# Reading a nanobody interface with Streptomyces Spore-associated protein A

The target was Spore-associated protein A from Streptomyces, possibly a single domain of it: MLKSLKRALTVTGVSGAAVVLAATSAFASGVNYPKQSKNVSYGNCTVTVSGHSSYSSTYGGYVFIGDSSANSIYCSQVYLEVVWIDKSGNEQYKKVYANGGATETANASYKLLPSQYSKVLEVVGSGINGTHSTPTAYLYF

The starting binder was a nanobody (VHH): QLQLVESGGGLVQAGGSMRLSCAASRNIEYLRLGWHRQAPGKQRELVAKIAREITKYADSVKGRFTISRDNTKNTVYLQMNSLKVEDTAVYYCAARLSVTEPYYWGQGTQVTVSS

The site lay mostly on the target's strands. It combined acidic residues (Glu81, Glu91, Glu122), aliphatic residues (Val83, Ile85, Leu121) and tyrosines (Tyr93, Tyr138, Tyr140), along with Lys95 and Lys119. The nanobody approached it with all three complementarity-determining regions, the loops CDR1, CDR2 and CDR3. Residues are numbered sequentially along each chain, not by an antibody scheme.

All structures and effects came from comparing computer predictions of the interface, and none was measured. Each variant was built on and compared with the best design at that point, called the parent.

## Where the loops met Tyr138, Tyr140 and Phe141

The first variant combined Tyr30Met with Leu97Met and was predicted to diminish binding. In the parent, Tyr30 of CDR1 rested against target Tyr140, while Leu97 of CDR3 lay against target Tyr138 and hydrogen-bonded through its backbone to Tyr140. The variant could not be placed reliably on the target, so its contacts were unknown. Flexible methionines may have fitted these rings less well, but neither substitution could be blamed alone, and both were dropped.

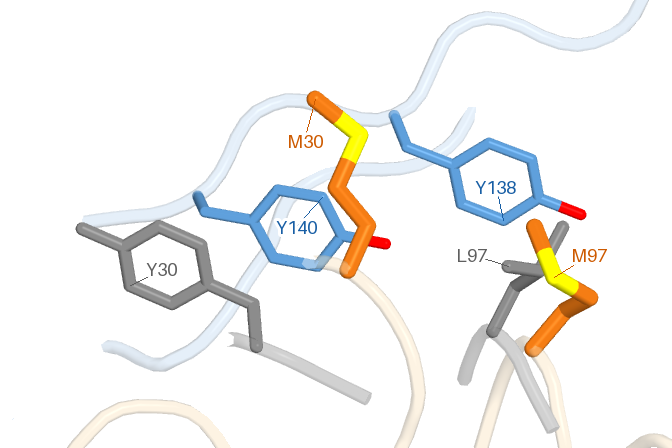
Tyr30Met and Leu97Met beside target Tyr138 and Tyr140, with old side chains in gray, new ones in orange and target residues in blue. Throughout, dashed lines are the polar contacts of just the one model drawn; the text counts only contacts that most of the models share.

Ser98Asp, in CDR3, was also predicted to diminish binding. The serine had hydrogen-bonded to target Glu81 and Glu122 and touched Tyr138. No dependable arrangement emerged for the aspartate, but chemistry suggested a reason: a hydroxyl can donate a hydrogen bond to a glutamate, whereas another carboxylate tends to repel it. Serine stayed.

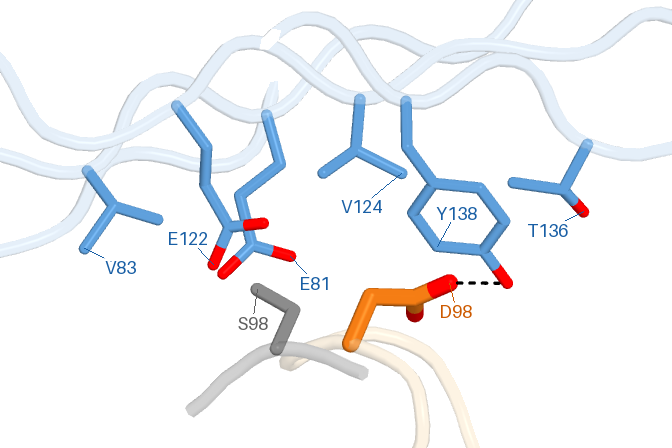
Ser98Asp among target residues including Glu81, Glu122 and Tyr138.

In CDR2, Arg52Phe diminished predicted binding and was set aside. Although the arginine sat near the like charge of target Lys119, it hydrogen-bonded to the backbone of target Leu121 and Phe141 and leaned on Leu121. The phenylalanine's position was uncertain. Its ring could not supply those hydrogen bonds, and their loss probably outweighed any relief from charge repulsion.

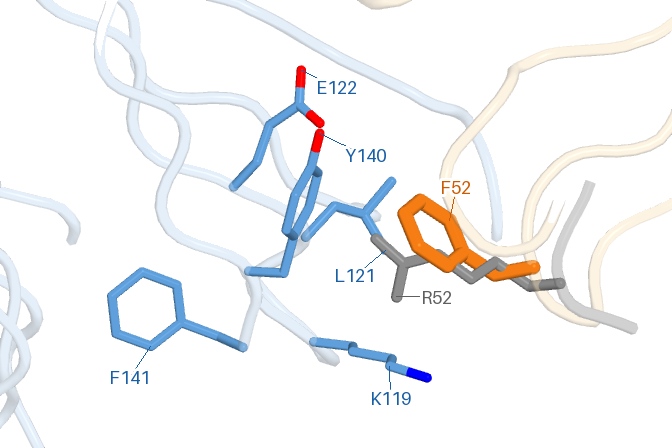
Arg52Phe near target Lys119, Leu121 and Phe141.

Pairing Leu31Tyr with Arg52Leu was predicted to diminish binding as well. Binder Leu31 had made no consistent contact with the target, and the variant gave no trustworthy complex. Leucine at position 52 lacked arginine's hydrogen-bond donors, a plausible cause, though the larger side chain at position 31 might also have disturbed CDR1. The parent was unchanged.

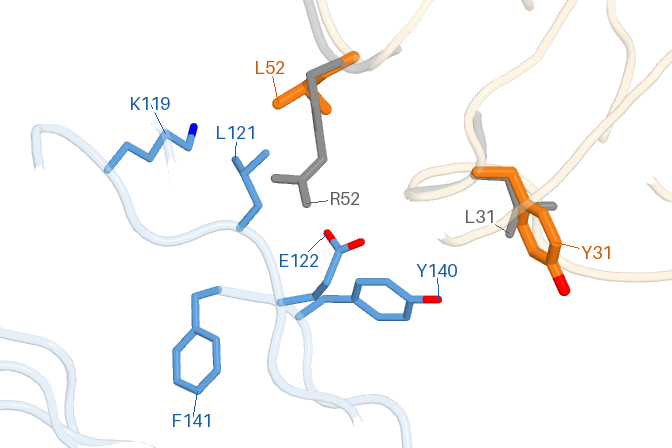
Leu31Tyr and Arg52Leu laid onto the parent's pose, with target Lys119, Leu121 and Phe141.

With Leu97His, binding was again expected to diminish, so leucine was retained. How the histidine sat remained unresolved. In principle it could still have made the backbone hydrogen bond to target Tyr140, so the likelier cost was replacing leucine's nonpolar contact on target Tyr138 with a flatter, more polar group.

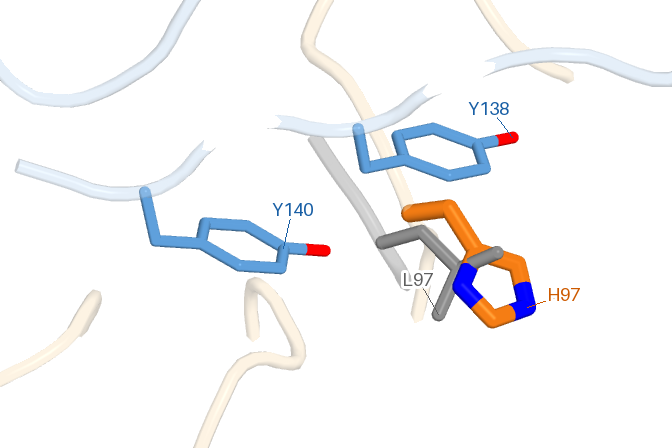
Leu97His next to target Tyr138 and Tyr140.

## CDR3 against Val83 and Tyr93

Val99Leu was predicted to boost binding. Like the valine, the leucine nestled against target Val83, Glu91 and Tyr93, but its backbone now also hydrogen-bonded to target Glu122, and neighbouring binder Ser98 gained packing against that glutamate. The longer side chain may have let the loop settle more closely while keeping its existing partners. This variant became the parent.

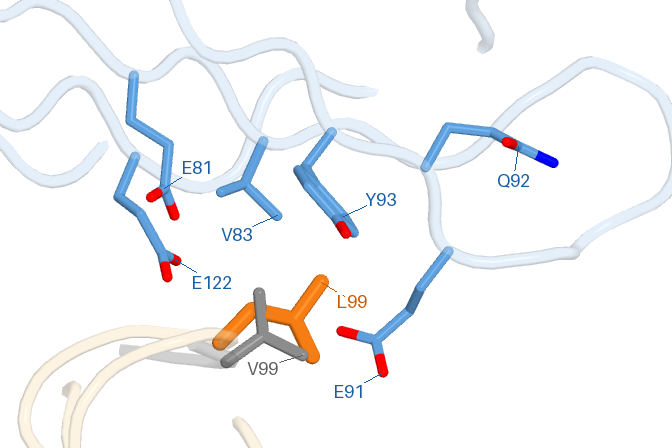
Val99Leu with target Val83, Glu91, Tyr93 and Glu122.

## Around the end of the target chain

Together, Arg52Tyr and Glu101Gln were predicted to diminish binding sharply. In this parent, binder Arg52 had a salt bridge to target Glu122 in addition to its Leu121 and Phe141 contacts. Binder Glu101, in CDR3, both hydrogen-bonded to target Tyr138 and lay against it. Losing the arginine's charge and reach was a reasonable explanation, but the variant had no reliable placement and the glutamine's share could not be separated. Neither substitution was kept.

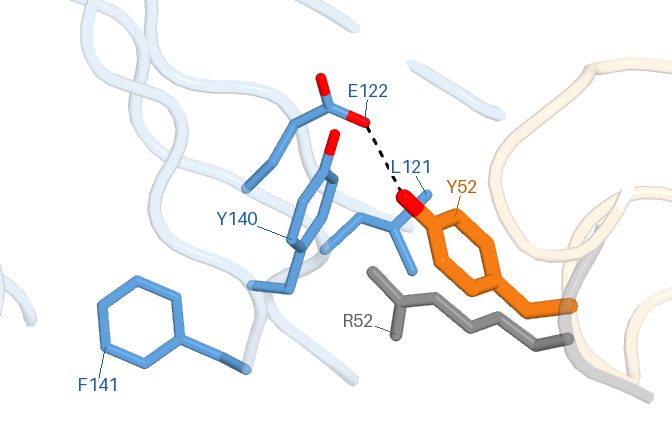
Arg52Tyr near target Leu121, Glu122, Tyr140 and Phe141.

Tyr30Leu, made alone, greatly diminished predicted binding. The tyrosine had lain against target Tyr140, and the modelling could not say where the leucine went. Taken with the earlier methionine variant, this suggested that hydrophobic character was not enough here and that the broad aromatic ring mattered. Tyr30 remained.

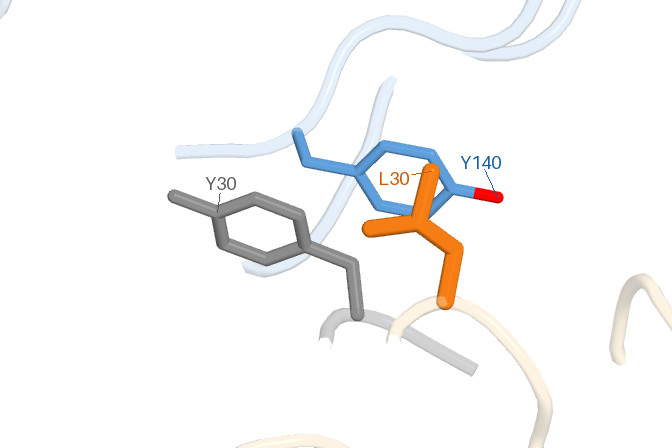
Tyr30Leu beside target Tyr140.

## CDR2 and the surface around Ile85 and Leu121

Ile54Leu left predicted binding essentially unchanged. In the parent, Ile54 touched target Ile85, and the leucine did the same. This contact apparently accepted either branching pattern in a nonpolar side chain of the same size. The parent kept its isoleucine.

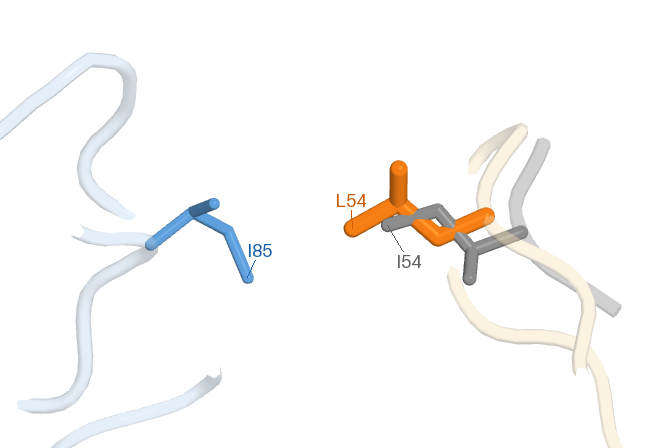
Ile54Leu beside target Ile85.

One position earlier, Glu53Trp was predicted to boost binding. The glutamate had no stable target partner, whereas the tryptophan spread over target Ile85, Glu91 and Leu121. Binder Arg52 meanwhile lost its packing and hydrogen bond with Leu121 and came close to target Lys119. The surface covered by the large indole ring presumably more than repaid those costs, and removing a negative charge near an acidic site may have helped. Trp53 was carried forward with Leu99.

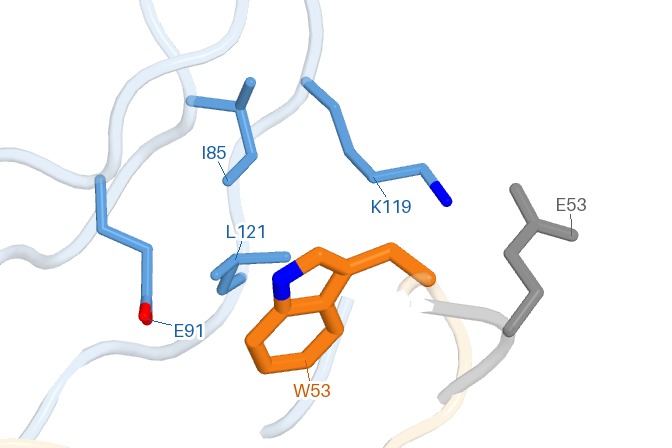
Glu53Trp with target Ile85, Glu91, Lys119 and Leu121.

On this new parent, Arg52Leu was predicted to diminish binding severely. The arginine's contacts had looked modest: a hydrogen bond to the backbone of target Phe141, offset by the nearness of Lys119. Yet the leucine variant yielded no convincing bound arrangement and was discarded. Since Phe141 ended the modelled chain, a long, positive hydrogen-bond donor may have been especially suitable there, an inference consistent with every replacement of Arg52.

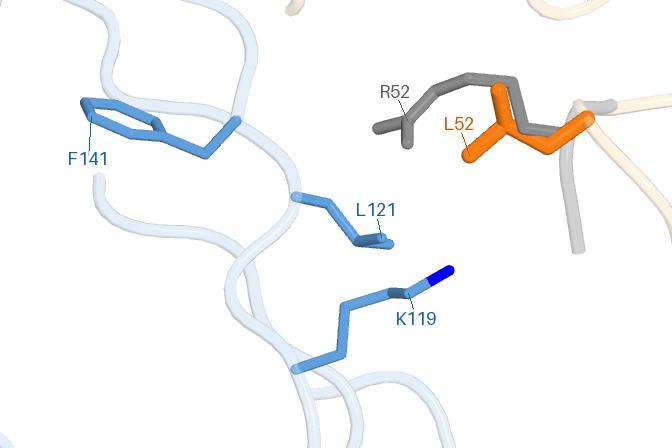
Arg52Leu laid onto the parent's pose, with target Lys119, Leu121 and Phe141.

## Tyr138 and the glutamates of the site

Glu101Val made no appreciable difference to predicted binding. Valine stayed against target Tyr138 but gave up the hydrogen bond. Elsewhere, target Glu122 lost its packing with binder Ser98 and its backbone hydrogen bond from Leu99, while binder Arg52 was no longer close to target Lys119. These changes may have roughly cancelled, and the substitution was not adopted.

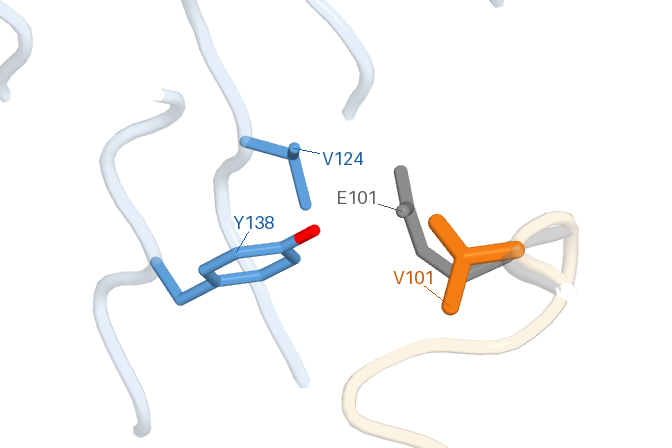
Glu101Val with target Val124 and Tyr138.

The combination of Arg32His and Arg96Lys was predicted to boost binding. Arg32, in CDR1, had formed salt bridges with target Glu91 and Glu122; the shorter histidine hydrogen-bonded to Glu122 and rested against it. Target Glu91 acquired a salt bridge with binder Lys49 and contact with binder Ile54. Binder Trp53 exchanged its contact with Glu91 for one with target Lys119, and Arg52 no longer sat near that lysine.

Neither arginine nor lysine at position 96 engaged the target consistently. The smaller residue at position 32 may have made room for CDR2 to rearrange, but an indirect effect of Lys96 could not be excluded, so the credit belonged to the pair. Both entered the parent.

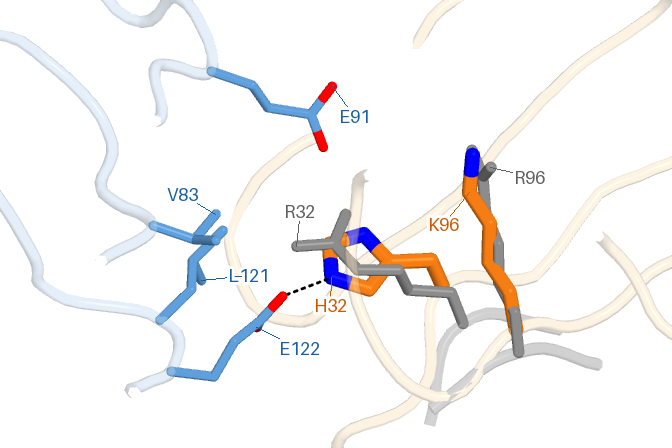
Arg32His and Arg96Lys with target Val83, Glu91, Leu121 and Glu122.

Glu101Val was then repeated on this parent, where it was predicted to diminish binding strongly. The glutamate had still hydrogen-bonded to target Tyr138 and lain along it, but this time the valine only grazed the tyrosine. The rearranged interface perhaps left a short side chain unable to reach, showing how a substitution's effect can depend on its background. Glu101 was retained.

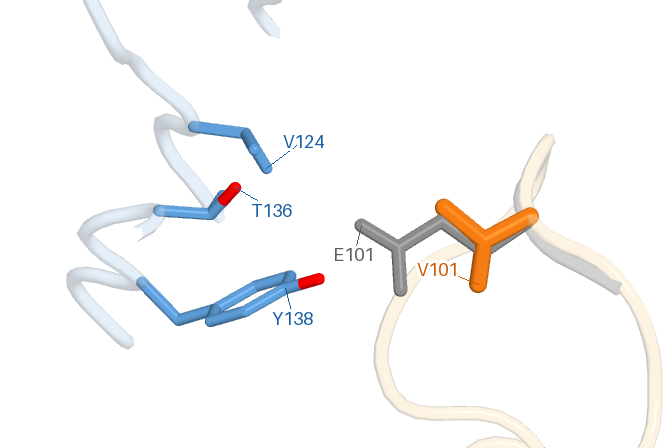
Glu101Val with target Val124, Thr136 and Tyr138.

Computed binding was also greatly diminished by Glu101Trp, which was not kept. In place of the glutamate's defined contact with target Tyr138, there was no credible model of the complex. The indole may have been too bulky, or unable to reproduce the hydrogen bond; extra size alone evidently did not supply what valine had lacked.

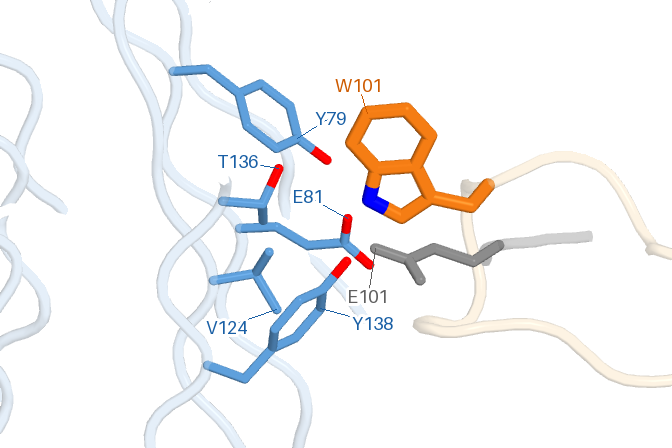
Glu101Trp among target Tyr79, Glu81, Val124, Thr136 and Tyr138.

## The whole interface

The best design overall carried Arg32His, Glu53Trp, Arg96Lys and Val99Leu. Together they were predicted to boost binding greatly over the start, although the interface was modelled with only moderate confidence.

Its sequence was: QLQLVESGGGLVQAGGSMRLSCAASRNIEYLHLGWHRQAPGKQRELVAKIARWITKYADSVKGRFTISRDNTKNTVYLQMNSLKVEDTAVYYCAAKLSLTEPYYWGQGTQVTVSS

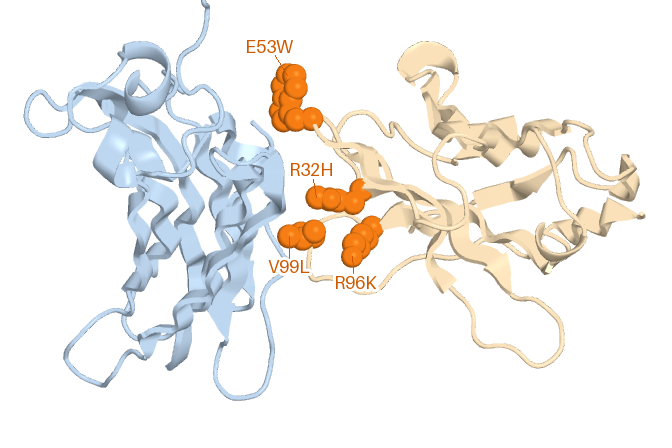
The whole final complex, with the target in pale blue, the binder in pale orange and the side chains that differ from the start as orange spheres.

The predictions favored a binder that covered the target's nonpolar patches with well-matched shapes: tyrosine at position 30 against Tyr140, leucine at 97 against Tyr138, leucine at 99 over Val83 and Tyr93, and tryptophan at 53 across Ile85 and Leu121. Position 54 accepted either isoleucine or leucine when tested.

Among polar contacts, they favored arginine at binder position 52 for the Phe141 backbone, serine at 98 beside the target's glutamates, and glutamate at 101 for Tyr138. Histidine at 32, facing Glu122, was favored in company with Lys96. Binder Lys49 paired with target Glu91, and binder Thr100 hydrogen-bonded to target Glu81 while touching Tyr93 and Lys95, though neither position was varied.

The predictions argued against an acidic residue at 98, an aliphatic one at 30, histidine at 97, and hydrophobic or aromatic replacements for Arg52. With His32 and Lys96 in place, they also argued against exchanging Glu101 for either the short valine or the bulky tryptophan.